The target, an HPt domain-containing protein from Clostridium: MNITEKDLVVEVKEKYRDLVPIFLNARLSDVEKLEVAVEFSDFETVGLIGHSIHGAGGSYGFQFASKLGEELEAAAARENSTEIIAIINSLREYLASVKVTYID

The starting binder, a nanobody (VHH): QVQLQESGGGLVQAGGSLRLSCKASGIVANAKLMTWYRQAPGKERELVALITLGGVSRTVDSVKGRFTISRDNVQNTVYLEMNNLKPEDTAVYYCNARLAGTDAQYWGQGTQVTVSS

Structure prediction before any mutation:
Amino acid sequence: MNITEKDLVVEVKEKYRDLVPIFLNARLSDVEKLEVAVEFSDFETVGLIGHSIHGAGGSYGFQFASKLGEELEAAAARENSTEIIAIINSLREYLASVKVTYID
Amino acid sequence: QVQLQESGGGLVQAGGSLRLSCKASGIVANAKLMTWYRQAPGKERELVALITLGGVSRTVDSVKGRFTISRDNVQNTVYLEMNNLKPEDTAVYYCNARLAGTDAQYWGQGTQVTVSS
């Protein structure tokens, strides 16, 4: 999945400002866990983490992250390590580049 | 130019301990994943343990509880602490670095571990 410039800008309500770093750090931790899981062909763990990213991404308005989570679930169900690795790389790139704008 | 340099192998009696080191330099110093593999005579190379840049690690079941992998990101060195060594642990141990982005892999030259009964 290709990241576009509009995917990199996320609008978050001001009241959630303090939660955004916690959310983003949790996703960086997920990337680390996914790297380990895919190397061990642990597709169950990949699927569970994918599901979690899908839900959390949607809840915080990080729609591209949510979409990558959904793709991880599907790739895990296909047991496709090459596809999973590509999605992990996209998630890492997204997290390194995403910009958050706070709104009220 | 040497990018991964293993050390710490040797001859040890069963039940003994060794600590392997892998110094990473240059392009591989911040590799996303560092992995120890081993290859026993007449066998395929096998995964032993791995650790991410952020410190998330896993070992294969056959060495769980006996081997510990760790990473010092200041010294760019990965360690494999091997305790309660058994003759079946005898192998050449290789360090591997996997880069983010391209997923390119780099290999060390290997260090021999020999466990006598």

The site was a largely helical, acidic surface of the target, where V36 and F40 formed a hydrophobic patch bordered by E32, E35, E39 and the loop residue D42, with K33, I85, N89 and R92 nearby. The nanobody met it through its three CDR loops and framework residues L47 and V60. Positions are numbered sequentially along each chain, not by an antibody scheme. All structures and binding outcomes here came from computation, and none was measured. Each design was built on, and compared with, the best one so far, called the reference.

The first design made two changes in the binder's CDR2, V to T at position 56 and R to T at position 58. V56 had rested against target E32 and V36, while R58 had lain across V36 and F40 and formed a salt bridge with D42. The pair was predicted to compromise affinity severely, and the model could not place the binder reliably. Threonine cannot supply arginine's charge and is more polar than valine, so either change could have contributed.

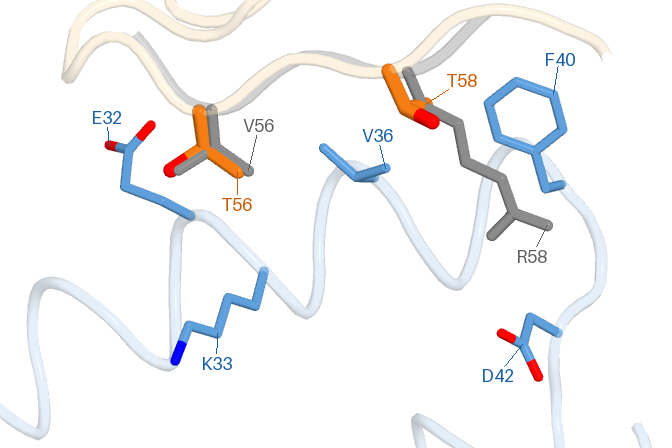
V to T at position 56 and R to T at position 58 near target E32, V36, F40 and D42, with old side chains gray, new ones orange and target residues blue. Throughout, dashed lines are the polar contacts of just the one model drawn; the description keeps to bonds found in a majority of the models.

Next came V to D at position 56, beside target E32 and V36, with R to I at position 98, the CDR3 residue that had made a salt bridge with target E39. Relative to the reference, the predicted interaction was far weaker. No dependable binding geometry emerged. Adding a negative charge while removing a positive one probably suited this acidic surface poorly.

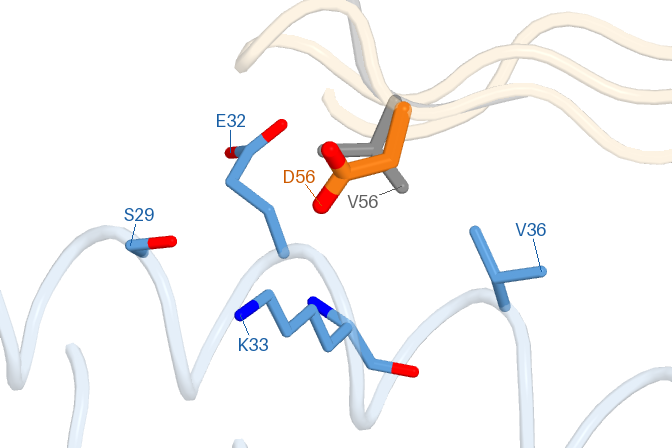
V to D at position 56, overlaid on the reference pose near target E32, K33 and V36.

In CDR2, T to H at position 52 replaced a residue that had nestled against target E32 and hydrogen-bonded to it. In this variant, the modelled interaction was weakened. H52 still touched E32 but hydrogen-bonded to E35 instead, and the backbone of binder G54 lost its own hydrogen bond to E32. Closer contact between binder R98 and target E39 did not compensate. The larger ring seems to have loosened the loop's hold on E32.

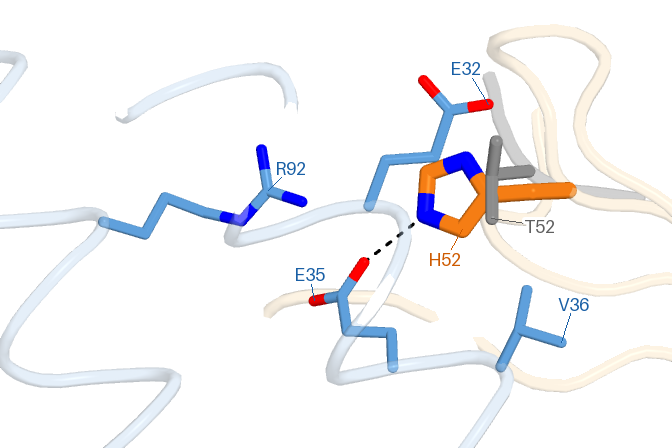
T to H at position 52, with target E32, E35, V36 and R92.

Another design combined K to D at position 32, in CDR1, with V to I at position 56. Binder K32 had formed a salt bridge with target E35, though close to the like charge of R92, and V56 had touched E32 and V36. As far as predicted binding went, the combination was highly detrimental. I56 kept valine's partners, whereas D32 hardly reached E35. The lost salt bridge is the likelier cause, although neither change was tested alone.

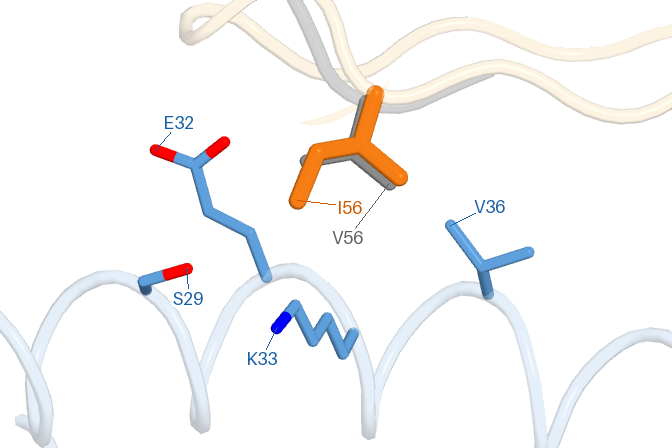
V to I at position 56, with target S29, E32, K33 and V36.

The change L to I at position 50 altered a CDR2 residue seated against target V36, E39 and F40. Its computed effect on binding was favorable, and this design became the reference. I50 touched the same residues, so the contacts do not explain the gain. Isoleucine branches closer to the backbone and may simply have fitted the hydrophobic patch better.

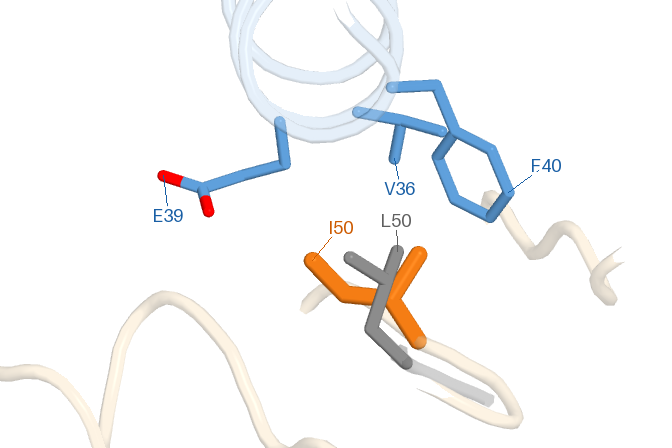
L to I at position 50, with target V36, E39 and F40.

With I50 in place, L to M was tried at position 33 in CDR1. The leucine, which had touched target E39 in the starting design, now leaned on E35. The change was predicted to spare affinity, and the reference stayed as it was. M33 only grazed E35, suggesting that this contact contributed little.

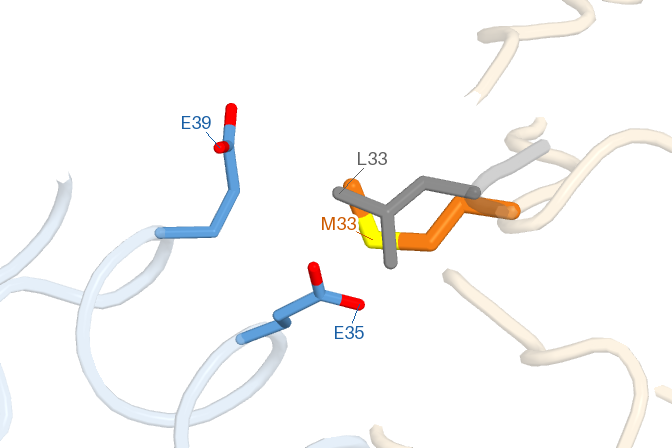
L to M at position 33, with target E35 and E39.

The following design paired L to T at position 33, next to target E35, with T to S at position 52, the hydrogen-bond partner of target E32. Relative to the reference, the modelled interaction was neither stronger nor weaker, and the changes were not kept. T33 made little contact with E35, and binder K32 no longer sat close to target R92. S52 retained both the contact and the hydrogen bond with E32, so a small hydroxyl-bearing side chain appeared sufficient there.

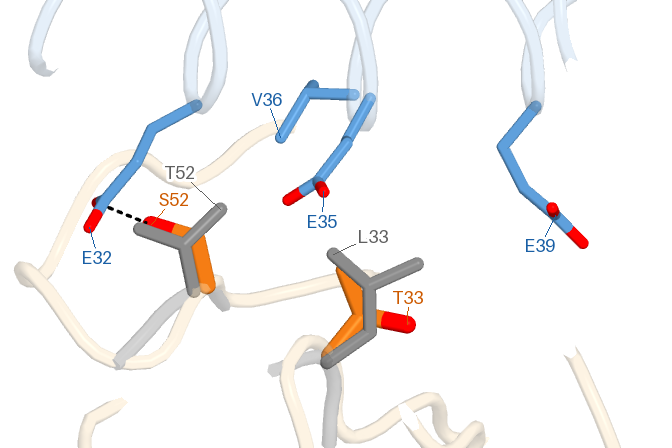
L to T at position 33 and T to S at position 52, with target E32, E35, V36 and E39.

Then R to H at position 98 replaced the arginine that had paired with target E39. In this variant, the predicted interaction was greatly weakened. H98 scarcely met E39, and the binder shifted on the target, with its K32 no longer near R92. Histidine is shorter and mostly uncharged at neutral pH, so the result pointed to the salt bridge as an anchor.

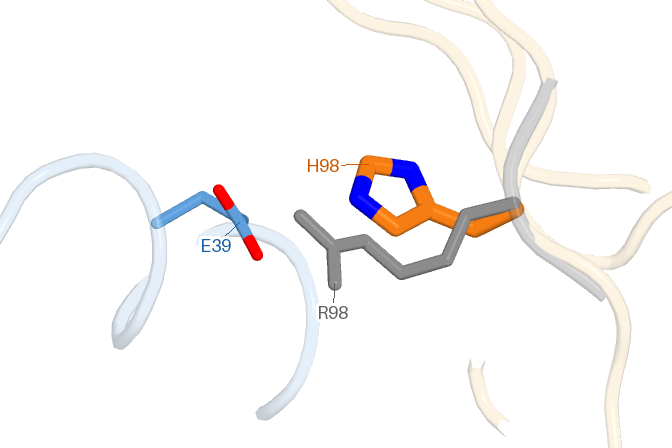
R to H at position 98, with target E39.

A further design joined L to D at position 53, in CDR2, to R to M at position 98. L53 had only brushed target E32, while R98 had supplied the salt bridge to E39. For predicted binding, this was strongly detrimental, and the model settled on no trustworthy arrangement. Methionine offers length without charge, and aspartate may have been repelled by E32, but their effects could not be separated.

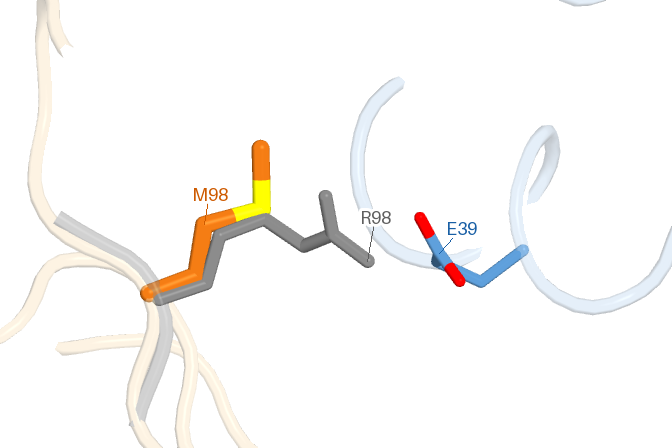
R to M at position 98, overlaid on the reference pose beside target E39.

L to Y at position 53, on the fringe of target E32, was combined with R to T at position 58, where arginine had covered V36 and F40 and paired with D42. The computed effect on binding was very unfavorable. Y53 remained marginal to the interface, and binder K32 lost its proximity to target R92. T58 still touched V36 and F40 but made no salt bridge, which suggests that hydrophobic contact alone was not enough at this position.

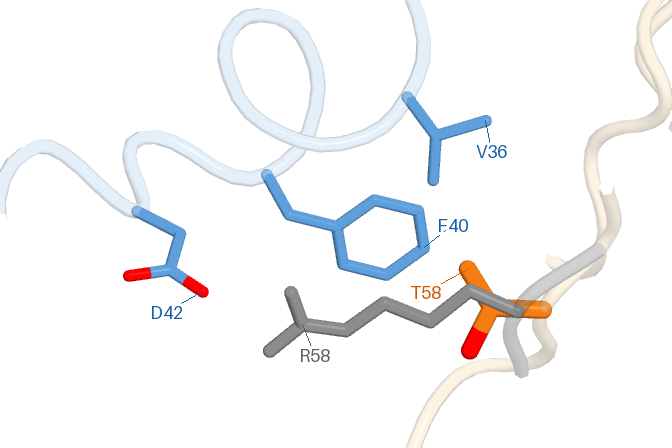
R to T at position 58, with target V36, F40 and D42.

V to R at position 56 replaced a valine that, in the current reference, lay against target E32, K33 and V36. The change was predicted to compromise affinity. R56 kept those neighbors and added a hydrogen bond to target S29, but it also brought a positive charge close to K33. That repulsion may have outweighed the new bond, since even an acidic site can have basic spots.

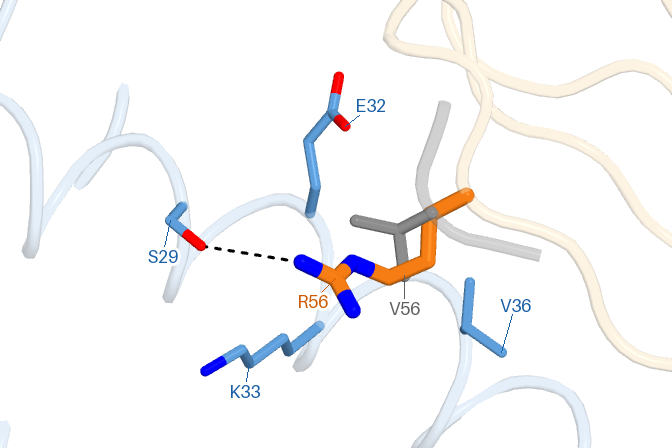
V to R at position 56, with target S29, E32, K33 and V36.

The next design carried T to W at position 52 and G to N at position 54, both in CDR2. Each old residue had hydrogen-bonded to target E32, the glycine through its backbone. Relative to the reference, the expected interaction was much weaker, and no credible complex was obtained. Tryptophan may have been too bulky for position 52, as histidine had seemed to be, though a contribution from N54 could not be excluded.

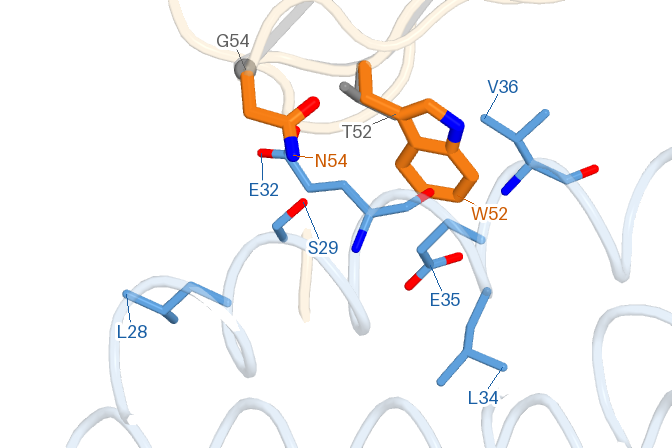
T to W at position 52 and G to N at position 54, overlaid on the reference pose near target S29, E32, E35 and V36.

I to Y at position 50 was tried alongside T to S at position 52. I50 had sat against target V36, E39 and F40, and T52 had bonded to E32. In this variant, the modelled interaction was severely weakened, leaving the binder's placement uncertain. Because S52 had been tolerated earlier, suspicion falls on the tyrosine, whose ring probably crowded the hydrophobic patch.

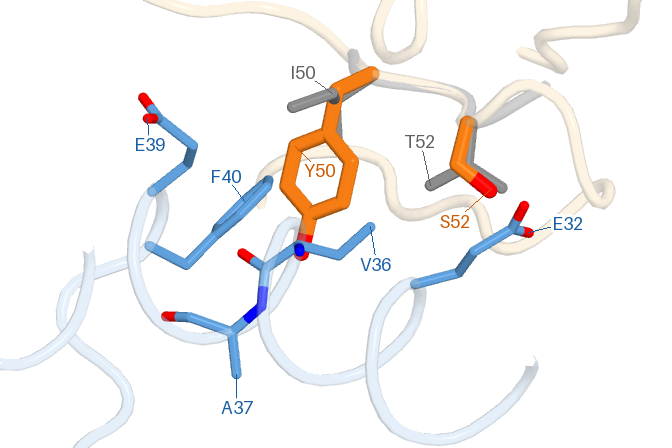
I to Y at position 50 and T to S at position 52, overlaid on the reference pose near target E32, V36, E39 and F40.

Another pairing was I to L at position 50, restoring the original residue, with R to G at position 58. Both old side chains had touched target V36 and F40, with I50 also meeting E39 and R58 bridging to D42. As far as computed binding went, the pair was very detrimental. L50 kept the same partners, but G58 lost the salt bridge and nearly all contact with the patch. The reversion presumably gave back the earlier gain, and losing the arginine probably added to the damage.

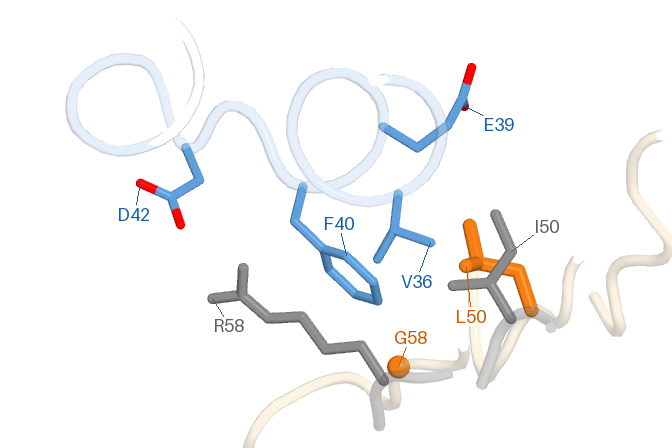
I to L at position 50 and R to G at position 58, with target V36, E39, F40 and D42.

T to N at position 59 changed a CDR2 residue that had only skimmed target F40. The predicted effect on binding was essentially nil, and the reference was retained. N59 was just as peripheral, so exchanging one small polar side chain for another probably mattered little.

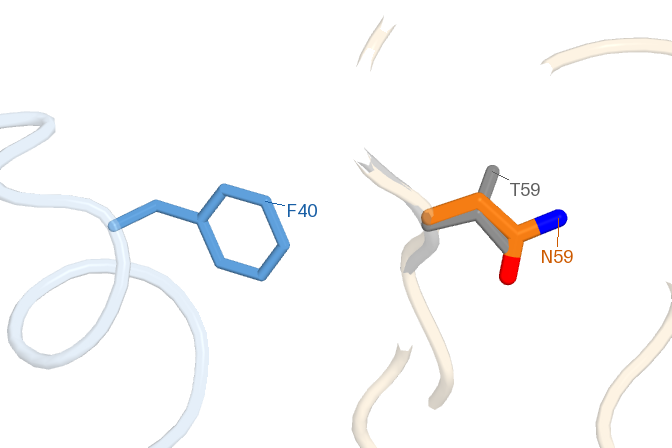
T to N at position 59, with target F40.

G to Y at position 54 was then combined with R to K at position 98. The backbone of G54 had hydrogen-bonded to target E32, and R98 had formed the salt bridge with E39. Together, the changes were predicted to boost affinity, and this design became the reference. Y54 preserved the backbone bond and added contact with E32, K98 maintained the salt bridge, and binder D103 in CDR3 gained a hydrogen bond to target N89. Extending the interface while keeping its charge pairing may explain the gain, but neither change can be credited alone.

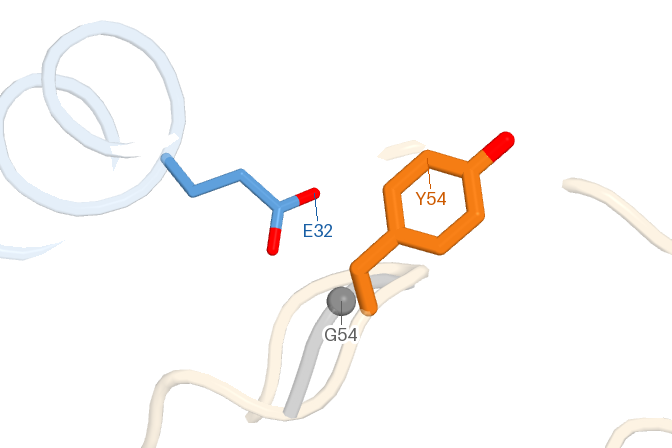
G to Y at position 54, with target E32.

That design was the best overall and was predicted to bind better than the start, with a confidently modelled interface. It carried L to I at position 50, G to Y at position 54 and R to K at position 98.

Its sequence: QVQLQESGGGLVQAGGSLRLSCKASGIVANAKLMTWYRQAPGKERELVAIITLYGVSRTVDSVKGRFTISRDNVQNTVYLEMNNLKPEDTAVYYCNAKLAGTDAQYWGQGTQVTVSS

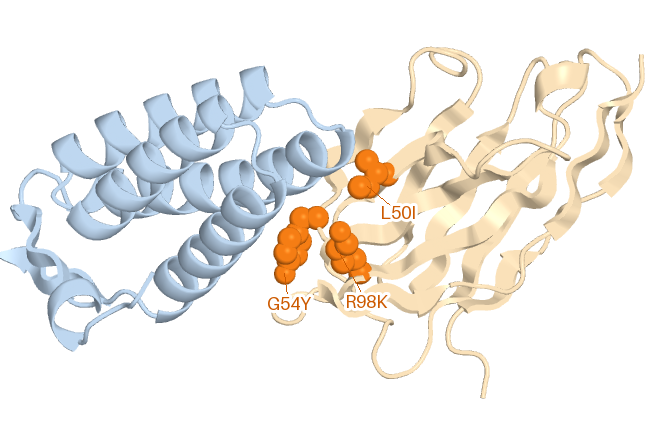
The whole final complex, with the target pale blue, the binder pale orange and side chains that differ from the start as orange spheres.

For this target, the predictions favor a binder that covers V36 and F40 with compact hydrophobic side chains and meets the surrounding acids with positive ones. On the binder, that means isoleucine at position 50 and valine at 56, with L47 and V60 against target F40. It also means lysine at 32 for target E35, arginine at 58 for D42, and lysine or arginine at 98 for E39. The evidence for charge is firmest at 98, since 32 and 58 were only changed alongside other positions.

Target E32 is best served by threonine or serine at binder position 52 and a backbone hydrogen bond from 54, where tyrosine fitted in the company of K98. Positions 33 and 59 appear more forgiving. The predictions argue against bulky rings at 50 or 52, a charged residue at 56, added acids facing the target's glutamates, and any change that gives up one of the salt bridges.